# Substitutions in a minibinder against a Pontibacter NlpE domain protein

The target is a copper resistance protein NlpE N-terminal domain-containing protein from Pontibacter, possibly represented here by a single domain. Its site consists of β-strands and adjoining loops.

Target sequence: MKQLLVATLVPMLCLFYNSVQANVSPNPSYLIVTAASNPNTAYLGVYQGTLPCTDCQGIVMELTLKENGKSKSKTFVLKQKYLGKPAAQSVYTVTGKWFLATGNKQNPKARILQLIPDGKEDLLYFELLKDGSIKMLDNRQNQLKSKHNYTLKKQRT

Starting minibinder, 66 residues: QKLSRAEVIDLMARFFAENGREFTPDLREQFEDQFDAYADAKGEVTYQQFLEFVEQYAYLHNIELQ

Co-folded model of the target and the binder:
Amino acid sequence: MKQLLVATLVPMLCLFYNSVQANVSPNPSYLIVTAASNPNTAYLGVYQGTLPCTDCQGIVMELTLKENGKSKSKTFVLKQKYLGKPAAQSVYTVTGKWFLATGNKQNPKARILQLIPDGKEDLLYFELLKDGSIKMLDNRQNQLKSKHNYTLKKQRT
Amino acid sequence: QKLSRAEVIDLMARFFAENGREFTPDLREQFEDQFDAYADAKGEVTYQQFLEFVEQYAYLHNIELQ
Repeated sequence: MKQLLVATLVPMLCLFYNSVQANVSPNPSYLIVTAASNPNTAYLGVYQGTLPCTDCQGIVMELTLKENGKSKSKTFVLKQKYLGKPAAQSVYTVTGKWFLATGNKQNPKARILQLIPDGKEDLLYFELLKDGSIKMLDNRQNQLKSKHNYTLKKQRT
Repeated sequence: QKLSRAEVIDLMARFFAENGREFTPDLREQFEDQFDAYADAKGEVTYQQFLEFVEQYAYLHNIELQ
């Protein structure tokens, strides 16, 4: 009598275990290979900072960098908020494409982010820093000579 | 006038060679990314966009344009 009750309990545990195992055991080799095949994802994401403005109280910039996994298209969305402007004249959105280059006149090893707007907006250049932030450059891709903040910090996403 | 990806890459390689510079595999890959950022829906760029690439690369590589 007591041995039959133990025997019936064990089969019930095996059935539950099999269901959990079937859902929990995906191919681990597939996950490792997928992660290793995406070396440029470190630059993707959202960057934010407040930049100086000569005719306003500052420019809050939010830059989003994306890459389509299929087409490999590198796109950005730049949102800009001009502090101290009327609401109708305070928010602008720029879209376009980006790429990474190596080198400027000051440093042949600098990593340079170039933003090419879809519209008629000016090209924008940033230096990619070691801490993962980006720093705005002038129109010749050189460091701005200013003590004001021109750095956008990478956000958690 | 529009230029294809193959035409522009060939012209850039010739630009570097004529100025005694190497168009390295890493530089070509970077330039291909730049081309793709400017290219239209047909994968082409204008002649003016090509001239802008030449001016930028000449500036960065200390090449005087003739």

All structures and binding outcomes described here are computed rather than measured. The starting binder meets the strands mainly through helix 2, while helix 3 extends to the loops. Each round modifies the running best and is compared with it, and substitutions carry forward only where stated.

## Polar contacts of helices 2 and 3

Round 1 combines D33->Q and Q56->Y, and predicted affinity falls sharply. Originally, D33 in helix 2 forms a salt bridge with target K74, and Q56 in helix 3 hydrogen-bonds to target Q114. The variant cannot be placed reliably, perhaps because of the lost charge, the bulky ring or both.

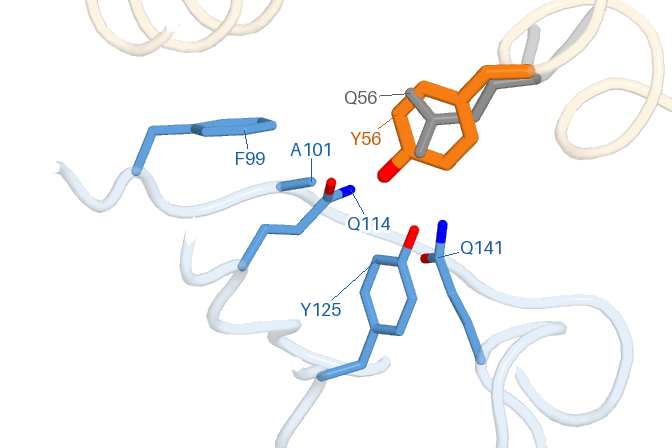
Q56->Y near target F99, Q114 and Q141, with the old side chain gray, the new one orange and target residues blue. Dashes in these pictures mark polar contacts in a single prediction; only those that persist from model to model count as bonds in the text.

With D33->N and F50->Y, round 2 ranks far worse. Asparagine keeps the size of D33 but lacks the charge that pairs with target K74. F50 in helix 3 has no stable target contact and the variant's placement is uncertain, so either change may contribute.

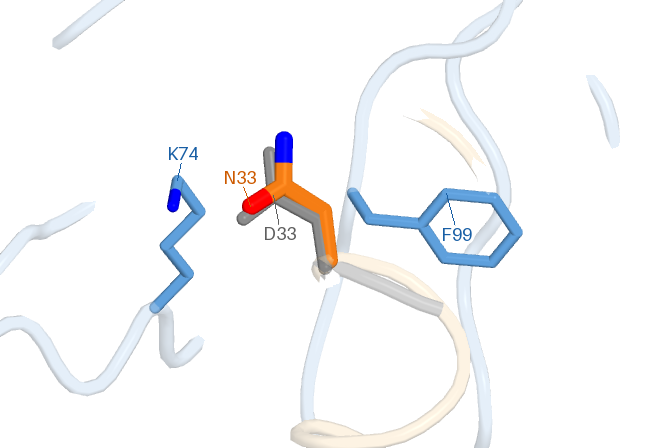
D33->N beside target K74 and F99.

Round 3 introduces D10->E and Q56->E, and predicted affinity rises greatly. Position 10 in helix 1 makes no lasting contact before or after. The binder shifts, and E56 keeps the hydrogen bond to target Q114 while adding one to target Q141. A carboxylate is a good acceptor for both amides, which may explain the gain, although its effect is not isolated. Both substitutions carry forward.

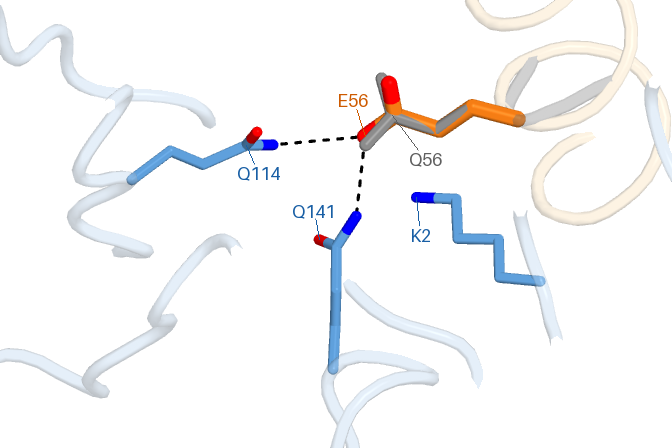
Q56->E with target K2, Q114 and Q141.

In round 4, E55->M alone gives a far poorer predicted binder. E55 in helix 3 has no regular target partner at this stage, so the contacts do not explain why the variant loses a defined binding mode.

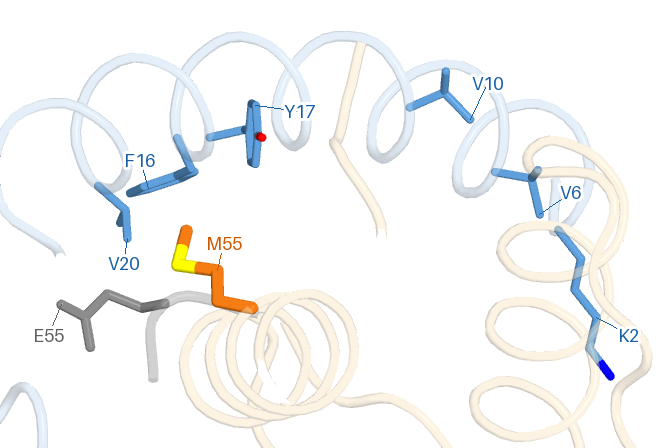
E55->M with target K2, V6, V10 and F16.

Round 5 tests Q30->M, which ranks far worse. Q30 in helix 2 lies against target A101 and hydrogen-bonds to the backbone of target T102. Methionine has similar reach but no amide, and its uncertain placement suggests that this bond helps position the helix.

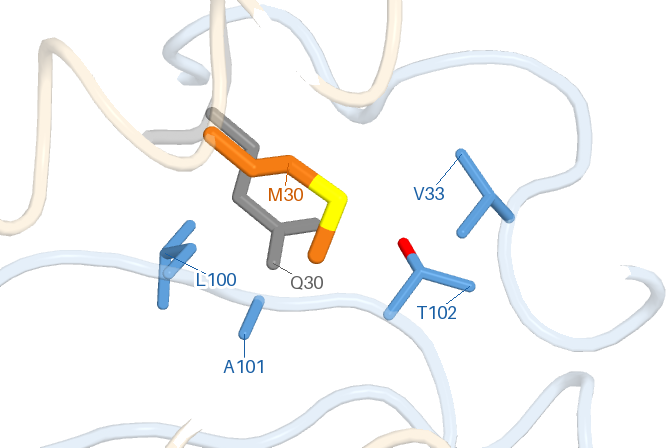
Q30->M beside target L100, A101 and T102.

## The strand face and flanking loops

Round 6 pairs D33->S with N62->G, and predicted affinity drops steeply. In the running best, D33 only grazes target K74 and F99, while loop residue N62 hydrogen-bonds to target K105. Shortening both side chains may loosen two parts of the interface, but no dependable complex is available to confirm this.

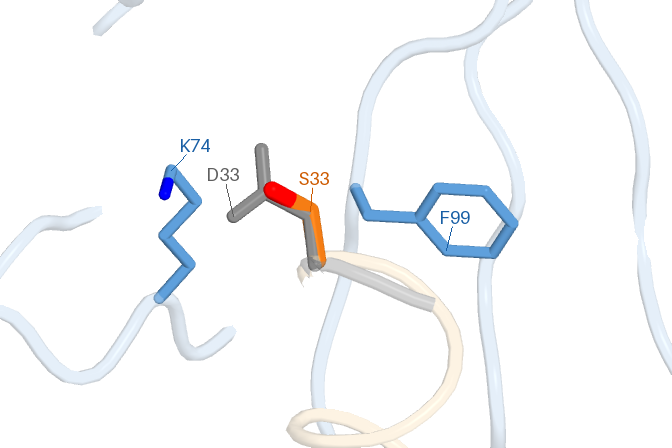
D33->S near target K74 and F99.

Y47->N and Y59->R, both in helix 3, make round 7 a much poorer predicted binder. Y47 merely brushes target V10. Y59 rests against target K105 and R140, hydrogen-bonds to target N142 and makes a backbone hydrogen bond with target K105. The new contacts are unresolved, but those basic neighbours could repel an arginine.

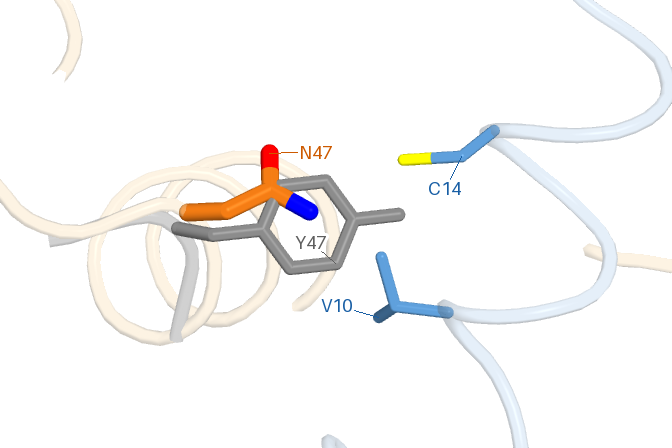
Y47->N near target V10 and C14.

Round 8, with A37->L and E55->D, ranks far worse. A37 in helix 2 lightly touches target K97, W98, F99 and I116, whereas E55 has no consistent partner. Leucine might crowd the strands, although the variant has no reliable geometry and round 4 shows that position 55 is itself sensitive.

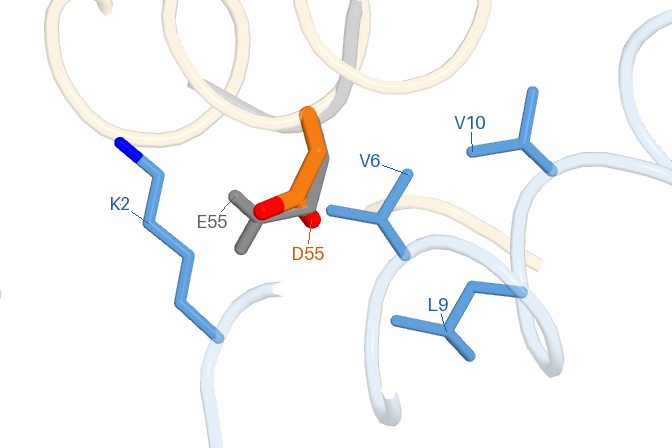
E55->D with target K2, V6, L9 and V10.

In round 9, Q34->S and Y47->V lower predicted affinity greatly. Q34 in helix 2 lies on target F99, and Y47 has only its marginal contact with target V10. The variant finds no clear orientation, possibly because serine is too short to cover the phenylalanine ring.

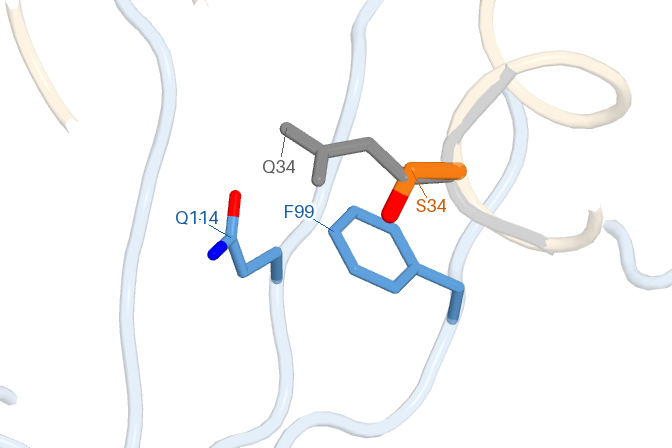
Q34->S beside target F99 and Q114.

## Helix 1 and the target-facing helices

Round 10 makes the single substitution L11->G, and the design ranks better. Neither residue at this helix 1 position holds a target contact, yet the binder adopts a different pose. Glycine usually destabilizes helices, and the contacts do not explain the gain, which is presumably indirect. G11 joins the running best.

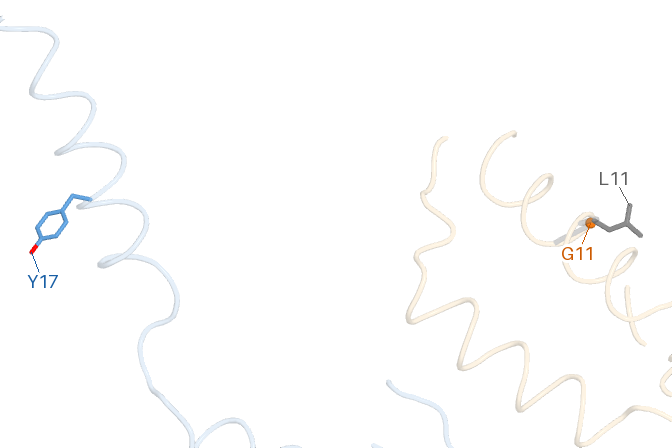
L11->G with target Y17.

Round 11 combines Q30->M with Y38->Q, and predicted affinity falls heavily. The pair removes the amide that bonds to the target T102 backbone and the helix 2 ring that covers target I116, leaving no trustworthy placement. Because Q30->M is damaging alone in round 5, the cost of Y38->Q is unknown.

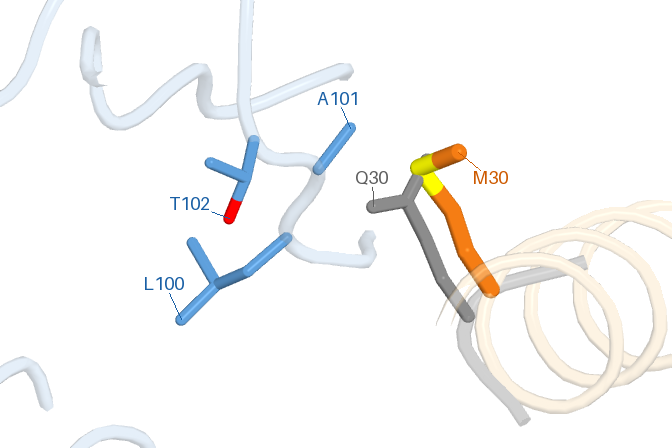
Q30->M near target L100, A101 and T102.

E55->W and Y59->E yield a far poorer predicted binder in round 12. In the running best, E55 now forms a salt bridge with target R140, and Y59 still lies against target K105 and R140. The variant's contacts are uncertain, but tryptophan cannot supply that bridge, and glutamate, despite its complementary charge, probably packs less well than tyrosine.

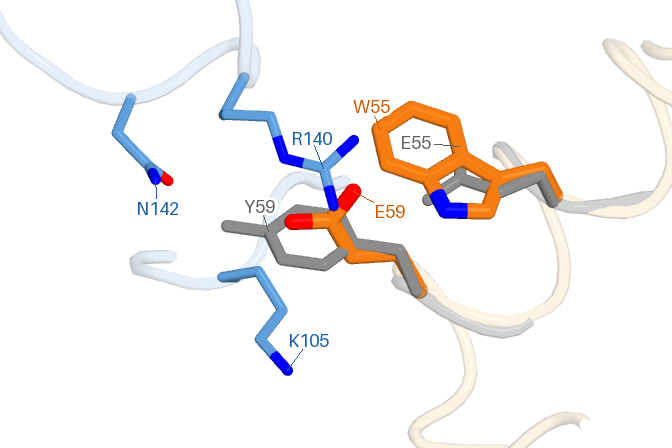
E55->W and Y59->E with target K105, R140 and N142.

Round 13 carries E56->M and Y59->K and ranks far worse. Methionine cannot reproduce the hydrogen bonds from E56 to target Q114 and Q141, and lysine would put a positive charge where tyrosine meets target K105 and R140. Either could account for the poorly defined complex.

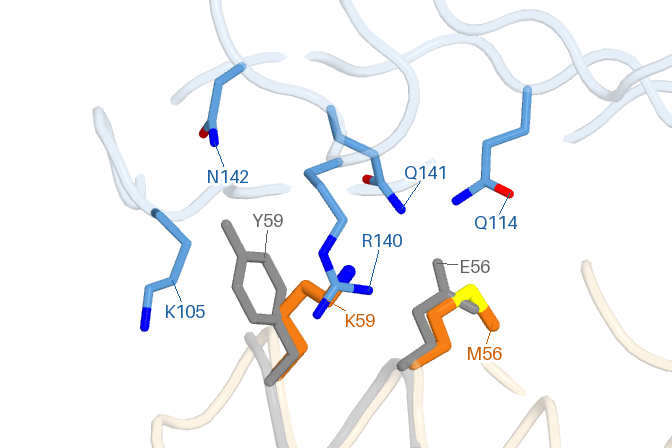
E56->M and Y59->K with target K105, Q114, R140 and Q141.

In round 14, Q30->V and Q34->M cause a large fall in predicted affinity. The glutamines normally engage target A101, T102 and F99, and the variant has no settled position. Valine lacks a hydrogen-bonding side chain and favors helices less, so added hydrophobicity seems a poor exchange here.

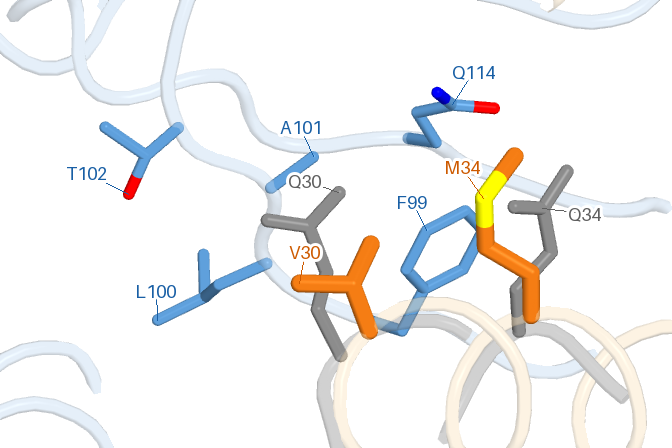
Q30->V and Q34->M with target F99, A101 and T102.

## The binder framework and contact edges

Round 15 introduces V8->Y in helix 1 and F53->N in helix 3, giving a better predicted binder. Neither position engages the target consistently before or after, so the gain has no direct contact explanation and cannot be assigned to one change. Both are retained.

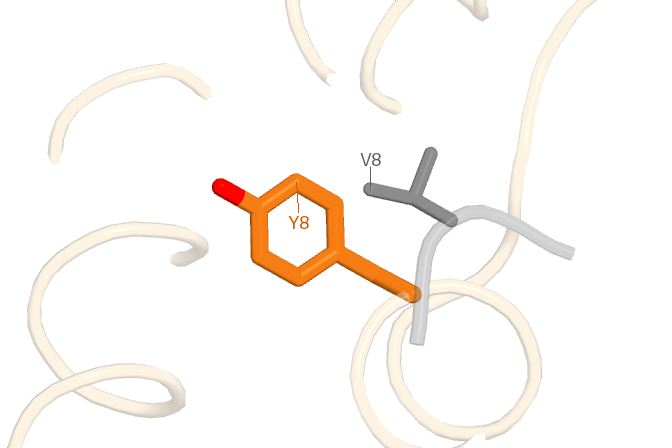
V8->Y, with no target residue close enough to be drawn.

With Q34->V and Y38->R, round 16 ranks far worse. Q34 and Y38 cover the hydrophobic target residues F99 and I116, respectively. A short, branched valine and a charged arginine plausibly fit this patch poorly, although the modelled complex is too uncertain to show how.

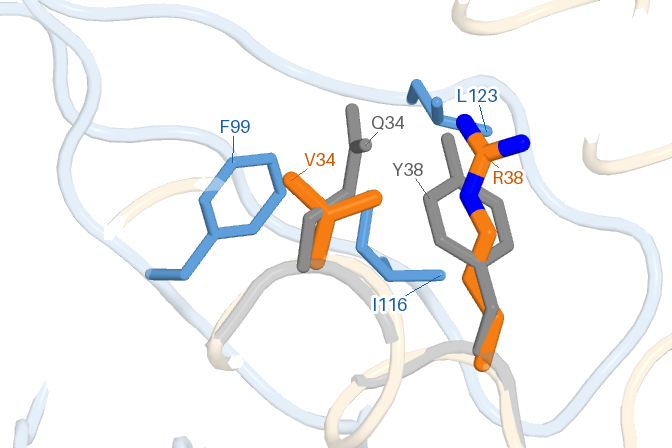
Q34->V and Y38->R with target F99, I116 and L123.

Round 17 pairs L60->N with N62->G, and predicted affinity is essentially unchanged. L60 in helix 3 sits against target N104 and Q141; asparagine keeps the first contact and hydrogen-bonds to the second residue. G62 loses the hydrogen bond to target K105. As the binder shifts, Y59 also loses its backbone bond with target K105, while E56 regains a bond to target Q114 that the running best lacks. Gains and losses appear to balance, and neither substitution is kept.

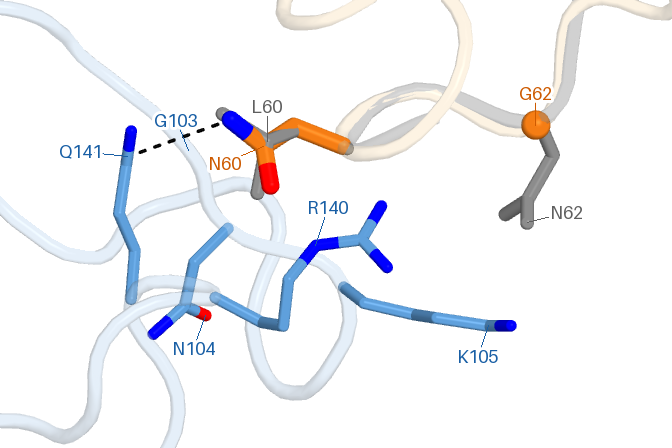
L60->N and N62->G with target N104, K105 and Q141.

Q30->L and E56->D produce a much poorer predicted binder in round 18. Leucine cannot replace the bond from Q30 to the target T102 backbone, and aspartate may be too short to reach target Q141 as E56 does. No convincing binding mode remains.

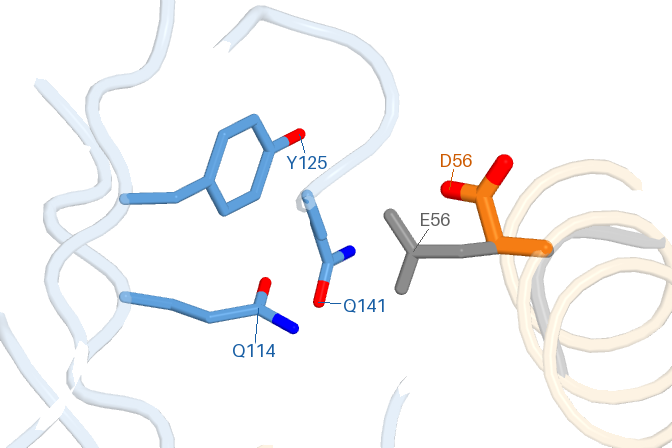
E56->D near target Q114, Y125 and Q141.

Round 19 combines Q30->Y and A37->K, and predicted affinity falls sharply. Q30 contacts target A101 and T102, and A37 now nestles against target K97 and I116. The variant cannot be positioned with confidence: tyrosine may disrupt the backbone bond, and lysine may crowd or repel target K97.

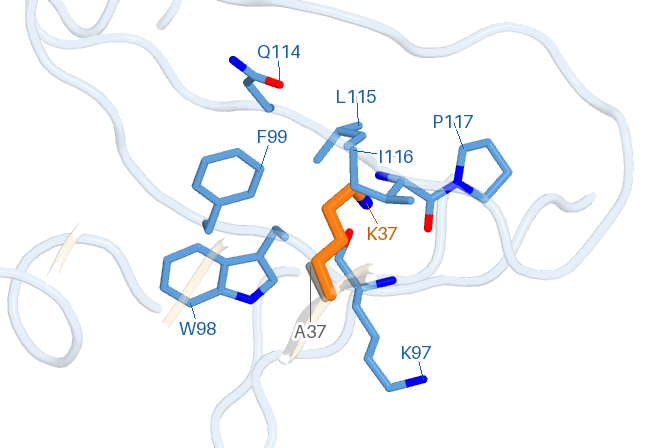
A37->K with target K97, W98, F99 and I116.

## The complete interface

The best design overall comes from round 15 and carries V8->Y, D10->E, L11->G, F53->N and Q56->E. It ranks far better than the start, and its interface is predicted with confidence.

Final sequence: QKLSRAEYIEGMARFFAENGREFTPDLREQFEDQFDAYADAKGEVTYQQFLENVEEYAYLHNIELQ

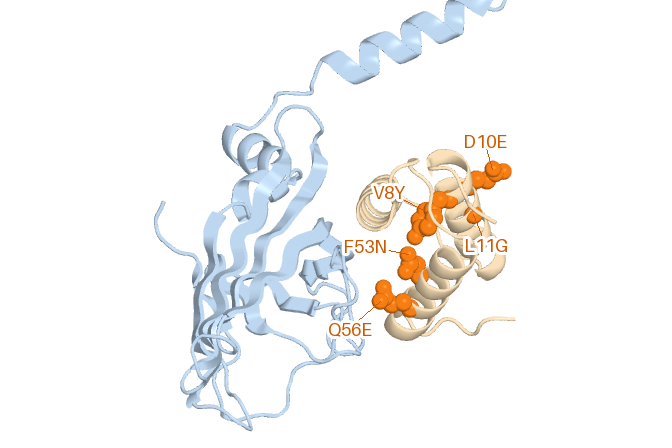
The final complex, with the target pale blue, the binder pale orange and side chains that differ from the start as orange spheres.

On helix 2, the predictions favor a glutamine at position 30 that bonds to the target T102 backbone, a preference supported by a single substitution. Paired substitutions suggest, less directly, an acidic D33 for target K74, a long Q34 over target F99, a small A37 against target K97 and I116, and an aromatic Y38 on target I116.

On helix 3, they favor glutamate at position 56 to bond with target Q141 and tyrosine at position 59 against target K105 and R140. Binder L60, H61 and N62 complete the interface along target T102 to K105, although positions 60 and 62 tolerate a joint change. Binder E55 is worth keeping even though its salt bridge is not always present, and positions without direct contacts can also raise predicted affinity.

The predictions disfavor designs that replace hydrogen-bonding side chains with hydrophobic ones, enlarge binder position 37, or exchange the interface tyrosines for charged residues.